A nanobody against Immunity protein 53

The starting design is a 124-residue nanobody that rests its three CDR loops against the strands, loops and a helix of its target, Immunity protein 53 from Paenibacillaceae (possibly one domain of the full protein).

Target sequence: MKLMHWCFDDDPRGPLDEWNWVEITMTFENGSKRWSILYTPDRLKNSLSRMNIDPPGLFIKHMIIVRSYDESDIERTLRFLESENELLNASKPLN

Starting binder: EVQLLESGGGEVQPGGSLRLSCAASGFTLGDYFMSWYRQAPGKQREWVSTINFLGGTRYAESVKGRFTISRDNAKNTLYLQMSSLRAEDTAVYYCARYEGGRGGVRDNGAMDVWGQGTLVTVKP

The two are predicted to dock like this:
Amino acid sequence: MKLMHWCFDDDPRGPLDEWNWVEITMTFENGSKRWSILYTPDRLKNSLSRMNIDPPGLFIKHMIIVRSYDESDIERTLRFLESENELLNASKPLN
Amino acid sequence: EVQLLESGGGEVQPGGSLRLSCAASGFTLGDYFMSWYRQAPGKQREWVSTINFLGGTRYAESVKGRFTISRDNAKNTLYLQMSSLRAEDTAVYYCARYEGGRGGVRDNGAMDVWGQGTLVTVKP
Repeated sequence: MKLMHWCFDDDPRGPLDEWNWVEITMTFENGSKRWSILYTPDRLKNSLSRMNIDPPGLFIKHMIIVRSYDESDIERTLRFLESENELLNASKPLN
Repeated sequence: EVQLLESGGGEVQPGGSLRLSCAASGFTLGDYFMSWYRQAPGKQREWVSTINFLGGTRYAESVKGRFTISRDNAKNTLYLQMSSLRAEDTAVYYCARYEGGRGGVRDNGAMDVWGQGTLVTVKP
């Protein structure tokens, strides 16, 4: 299933690299939409440092880790996942 | 029954501090994005802060550096620590639940559960 385009869910008023996380909505050729939460490694580390993880482990659905929140880094990541048939596994369907 | 109950509001002098609490029941608070909103008399409800299910936080520009959102998953309770309070912070404060993928944390129409609110009054 081909990814046609994607957008940020929130108003990107500041530099995106200052956000703790990013949400995106993806639109596919059949009109269906899917959502992912995006993190960079540093932002994920910061978020997790505030958690008391008990039981001592996490399973995180619908998260994509990108090196930065630059649109080009996000686009290239999504296209790679699409080519590997992993994009649907990395996203939540929207109603 | 899913419910949110705010407490901790009151009257303070400018420059003062308050901590608001939001007790959640009927669901696990840590599985959701949780937000604080506020509504001043005669104004629209505005977004204040959000904590996501991974502990990431966001703040409205008007409160950055003065307010801190946090939660205690063992107590199933959300908090808003407010400091350096100003007259413009006077409002009814609401906590709200957001599941993700419904238009973003700043869209109050995306929230599916609301508390009844707690009043914060900062004296002029």

Numbering is sequential along each chain and follows no antibody scheme. From CDR1, F33 lies against target W21, E23 and W35. CDR2 covers target W21, I37, Y39 and I60, and its R58 pairs with target D10. CDR3 adds hydrogen bonds to target D10, E23 and K92. However plausible, all structures and outcomes here are computed, not measured. Each mutant changes the binder and is compared with the parent sequence, the best design up to that point.

1. Q: The backbone of G56 hydrogen-bonds to target S47. What does G56→S do?

A: The change is computed to be strongly unfavorable, and G56 stays. The mutant has no reliable placement on the target, so contacts cannot explain why so small an addition costs so much.

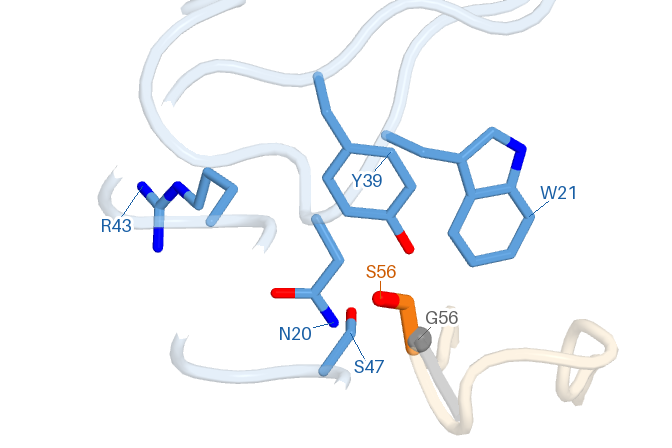
G56→S laid onto the parent's pose, with the old side chain gray, the new one orange and target N20, W21, Y39 and S47 blue. These views use one predicted model apiece and draw its polar contacts as dashes; the discussion ignores those that don't recur across predictions.

2. Q: F33 touches target W21, E23 and W35, and G56 bonds to target S47. What about F33→H with G56→L?

A: The modelled interface deteriorates sharply, and neither change is kept. No dependable pose emerges, and the two effects cannot be separated.

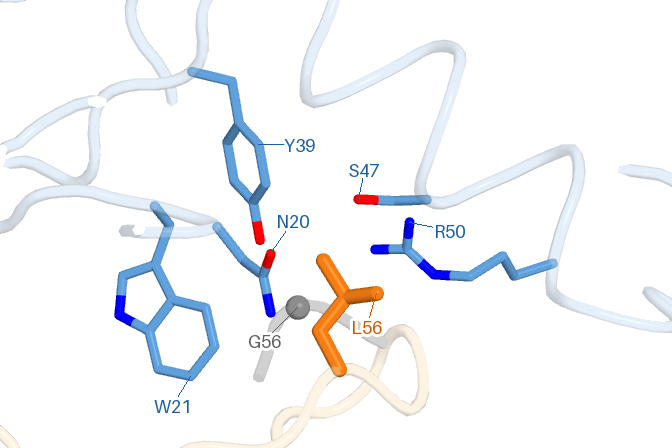
G56→L among target N20, W21, Y39, S47 and R50.

3. Q: N52 rests on target W21 and hydrogen-bonds to target Y39, while L54 meets target Y39 and I60. How does N52→F with L54→S fare?

A: The pair is computed to be very unfavorable and is dropped. The binding geometry is uncertain, but losing both a polar amide and a hydrophobic side chain may undermine the fit around target Y39.

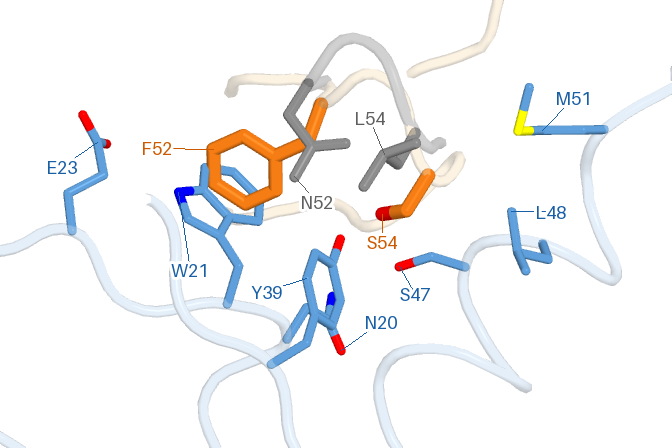
N52→F and L54→S laid onto the parent's pose, near target W21, Y39 and M51.

4. Q: In CDR3, the G100 backbone bonds to target K92, and R106 sits near the similarly charged target R13. What follows from G100→P with R106→E?

A: The modelled interface improves, and this mutant becomes the parent sequence. P100 leans on target W35, while E106 makes a backbone hydrogen bond to target D10 despite their shared negative charge. Proline may stiffen the loop, and removing arginine may ease repulsion, but neither change can take the credit alone.

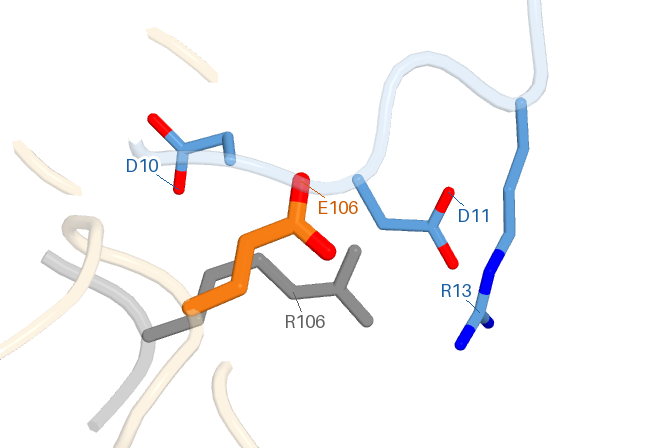
R106→E beside target D10, D11 and R13.

5. Q: L54 now touches target Y39, M51 and I60, while G56 only grazes target N20, W21, Y39, S47 and R50. What happens with L54→W and G56→Y?

A: Together they are computed to be unfavorable, so the parent sequence stands. W54 reaches target Y39, L44, L58 and I60. Y56 contacts target N20, W21, Y39, R43 and S47, bonding to the R43 backbone. However, binder R58 loses its bond to the target W21 backbone, suggesting that the large rings disturb the seating of CDR2.

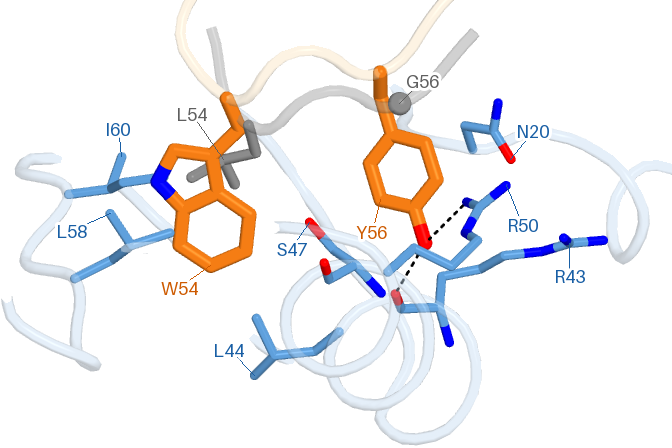
L54→W and G56→Y with target R43, L44, S47, L58 and I60.

6. Q: N52 contacts target W21 and Y39, and L54 lies against target Y39, M51 and I60. What comes of N52→M with L54→V?

A: The modelled interface deteriorates greatly, and both changes are discarded. There is no trustworthy pose to inspect. Methionine may fail to replace the amide's hydrogen bond, and valine may fall short of leucine's reach.

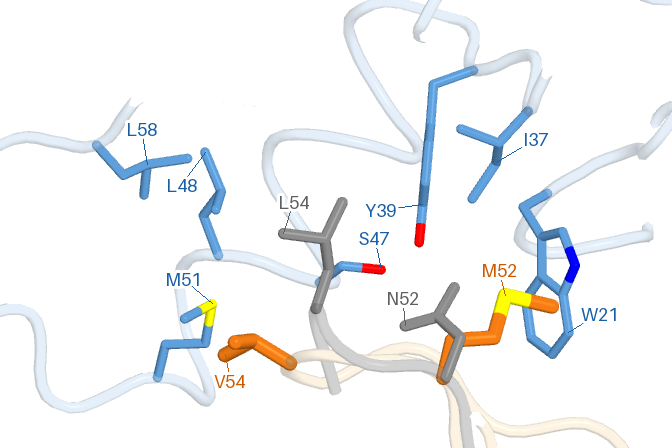
N52→M and L54→V laid onto the parent's pose, near target W21, I37, Y39 and M51.

7. Q: T50, in CDR2, touches target W21. Does T50→I make a difference?

A: The change is computed to be about neutral, and T50 stays. Isoleucine touches the same tryptophan, so either branched side chain seems adequate. Elsewhere, binder E106 loses both its bond to target D10 and its like-charge approach to that residue.

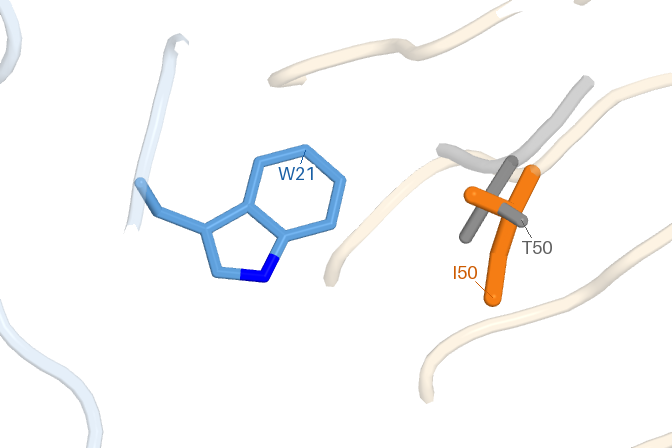
T50→I next to target W21.

8. Q: R58 forms a salt bridge with target D10, lies against target W19 and W21, and bonds to the W21 backbone. G104 pairs backbone to backbone with target D9. What do R58→H and G104→N do?

A: This mutant is computed to be highly unfavorable and is set aside. It finds no convincing pose. Histidine probably lacks the reach and charge for arginine's roles, though G104→N may contribute too.

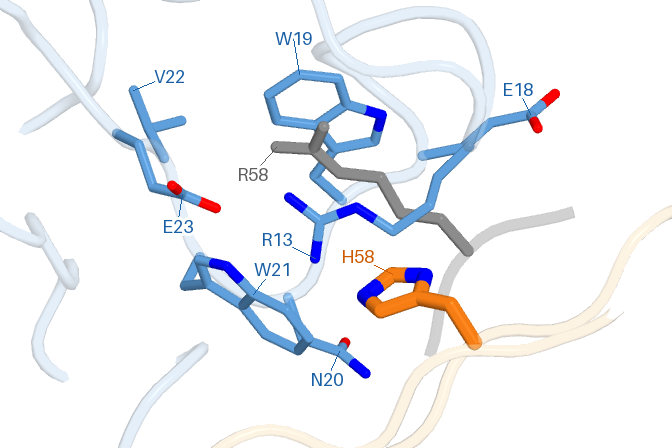
R58→H near target W19, N20, W21 and E23.

9. Q: R58 engages target D10, W19 and W21. What about R58→F alone?

A: The modelled interface deteriorates severely, so R58 remains. No reliable structure results, but the loss belongs to this one position. Phenylalanine could plausibly sit against tryptophan, yet its ring offers neither the salt bridge nor the hydrogen bond.

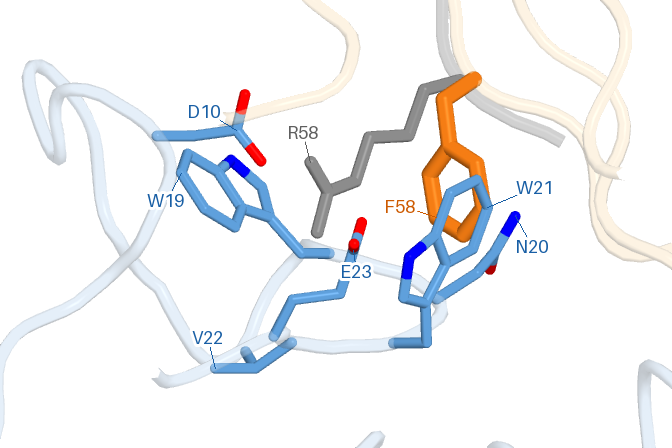
R58→F laid onto the parent's pose, beside target D10, W19 and W21.

10. Q: G56 makes only glancing contact with target N20, W21, Y39, S47 and R50. How does G56→D fare?

A: It is computed to be favorable and joins the parent sequence. D56 nestles against target N20, W21 and Y39, hydrogen-bonds to target Y39 and S47, and forms a salt bridge with target R50. Binder T50 loses contact with target W21, and E106 loses its bond to target D10. Since serine did poorly in an earlier parent, the benefit probably comes from the carboxylate's charge and geometry rather than from filling space.

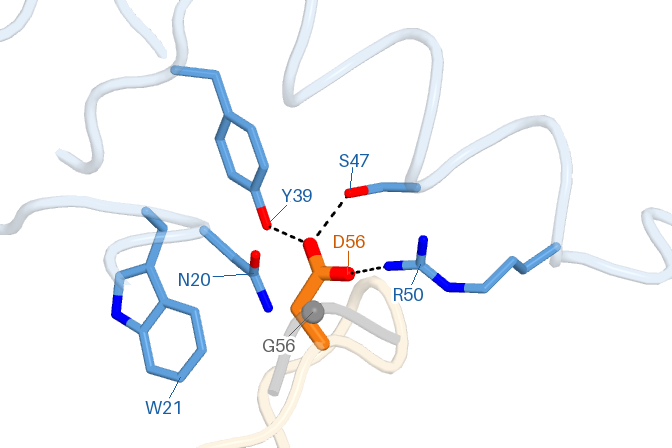
G56→D among target N20, W21, Y39, S47 and R50.

11. Q: Y98, in CDR3, touches and hydrogen-bonds to target E23. What does Y98→R bring?

A: The modelled interface holds roughly level, and Y98 is retained. R98 forms a salt bridge with target E23, while binder F33 loses a contact with target I37. One polar partner for the glutamate appears to stand in for another.

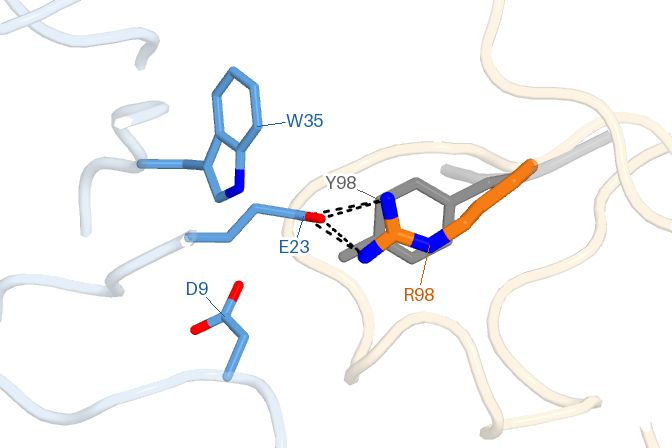
Y98→R with target D9, E23 and W35.

12. Q: Y98 bonds to target E23, and G101 just brushes target L94. What results from Y98→H with G101→M?

A: The combination is computed to be unfavorable and is not kept. H98 has no stable partner, M101 reaches target W35, K61 and H62, and the binder shifts. CDR3 gains other contacts, but F33 and P100 both leave target W35. Methionine may be displacing them, although the loss of Y98 could matter as well.

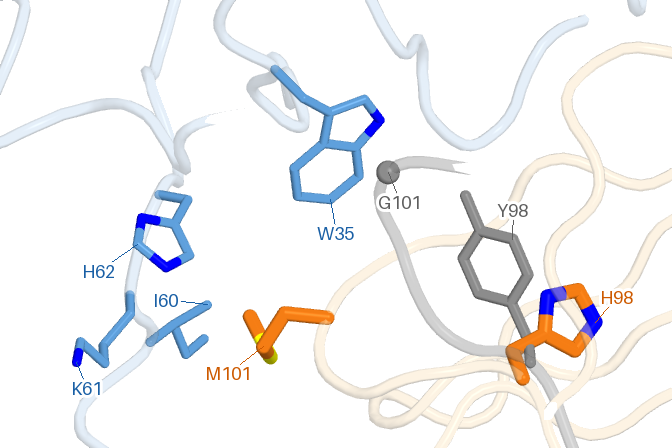
Y98→H and G101→M near target W35, I60, K61 and H62, with the old binder laid onto the new pose.

13. Q: With Y98 still bonded to target E23, what does Y98→N do on its own?

A: The modelled interface deteriorates, and tyrosine stays. N98 makes no lasting contact, and binder F33 loses target W35. Asparagine, like histidine, is probably too short to reach the glutamate that tyrosine and arginine both engage.

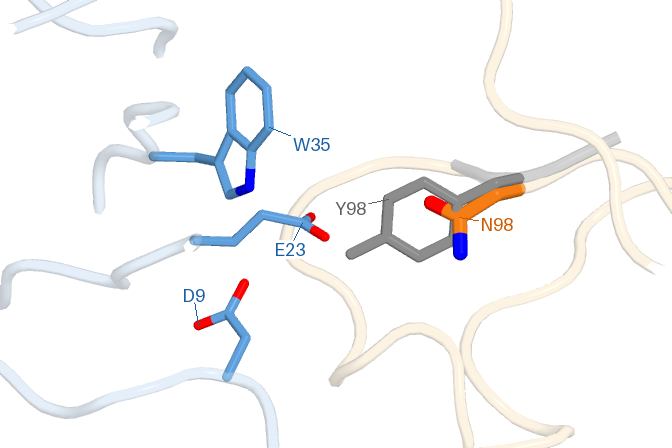
Y98→N with target D9, E23 and W35.

14. Q: N52 sits on target W21 and bonds to target Y39. What is the effect of N52→W?

A: Tryptophan here is computed to be markedly unfavorable and is rejected. It contacts target I37, Y39 and I60 but gives up the W21 contact and the hydrogen bond. Despite some gains elsewhere, binder F53 loses target I37 and F33 loses target E23. The site seems to suit a small polar residue, consistent with the phenylalanine and methionine mutants.

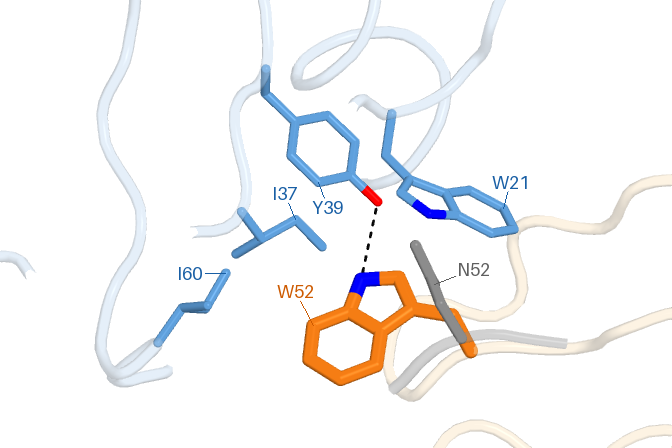
N52→W among target W21, I37, Y39 and I60.

15. Q: F33 spans target W21, E23, W35 and I37, while G103 scarcely meets target D9. What about F33→R with G103→Y?

A: The modelled interface deteriorates, leaving the parent sequence in place. R33 forms salt bridges with target D10 and E23, and Y103 touches target F8 and D9. The pose shifts, moving binder Y98 from target E23 to D9. The new charge pairs may not repay the lost hydrophobic contacts, though either change could be responsible.

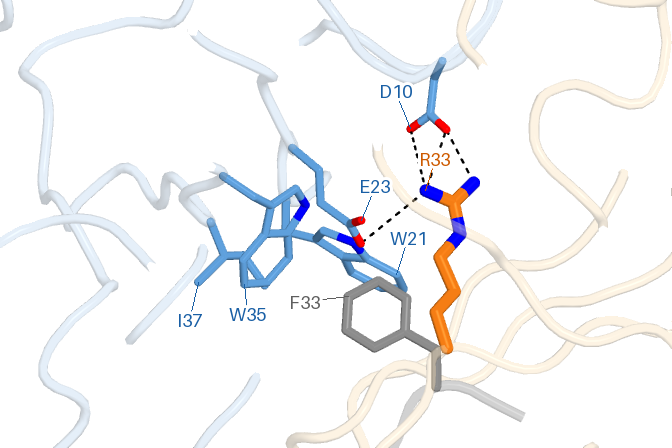
F33→R with target D10, W21, E23, W35 and I37.

16. Q: R58 holds target D10 and W21, and G101 skims target L94. How do R58→M and G101→I fare?

A: They are computed to be strongly unfavorable, and neither is carried forward. The binder cannot be placed with confidence. Methionine is long but uncharged, so the result fits a need for arginine's polar tip, though G101→I is not tested separately.

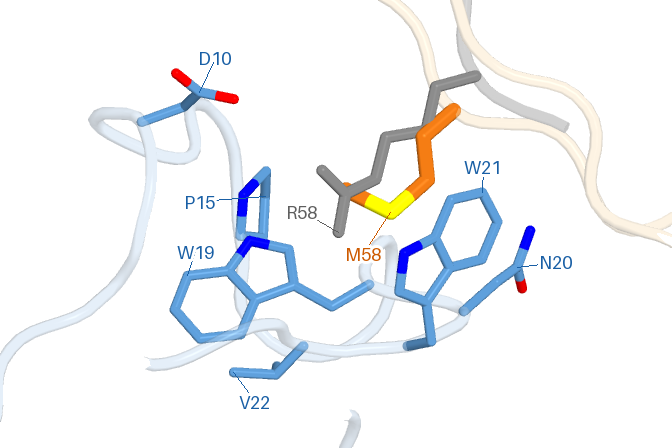
R58→M near target D10, W19, N20 and W21.

17. Q: F33 contacts target W21, E23, W35 and I37, and G104 shares a backbone hydrogen bond with target D9. What follows from F33→L with G104→A?

A: The modelled interface deteriorates, and the parent sequence is kept. L33 touches only target W21. A104 keeps the backbone bond and adds contact with target D10 and D11, but binder V105 loses its bond to D10. Leucine's smaller surface, a disturbed CDR3 or both may account for the result.

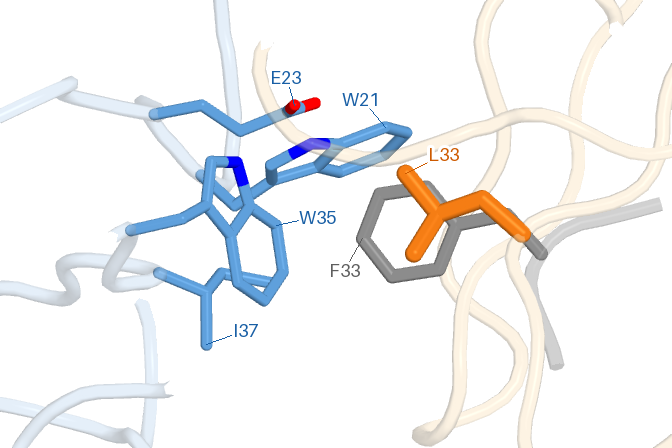
F33→L with target W21, E23, W35 and I37.

The best design overall is mutant 10, which carries G56→D, G100→P and R106→E. It is computed to be far more favorable than the start, and its interface is predicted with moderate confidence.

Final binder: EVQLLESGGGEVQPGGSLRLSCAASGFTLGDYFMSWYRQAPGKQREWVSTINFLGDTRYAESVKGRFTISRDNAKNTLYLQMSSLRAEDTAVYYCARYEPGRGGVEDNGAMDVWGQGTLVTVKP

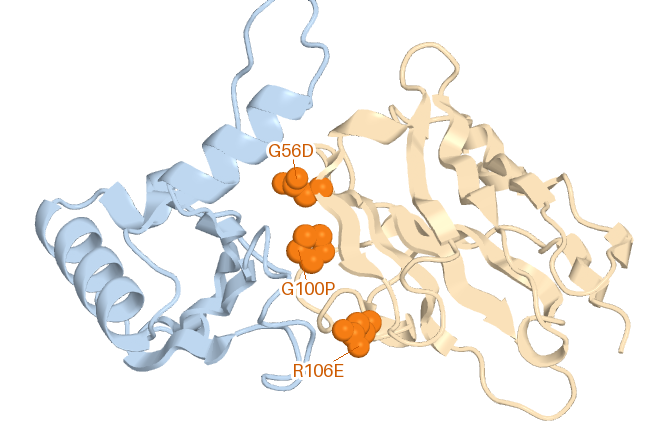
The whole final complex, with the target pale blue, the binder pale orange and the side chains that differ from the start as orange spheres.

For this target, the predictions favor a binder whose CDR2 surrounds target W21 and Y39 with well-placed polar groups: a small amide at 52, a carboxylate at 56 facing target S47 and R50, and arginine at 58 reaching target D10. Hydrophobic F53 and L54 cover target I37, M51 and I60, and an aromatic F33 spans target W21 and W35, though none of these three is tested alone. In CDR3, they favor a long hydrogen-bond donor at 98, tyrosine or arginine, for target E23, and a backbone at 104 and 105 that can bond to target D9 and D10. P100 against target W35 is supported only together with E106.

The predictions argue against bulky hydrophobic residues at 52, serine at 56, replacing arginine at 58 and shorter side chains at 98. They also disfavor gaining new contacts at the cost of unseating F33 or R58.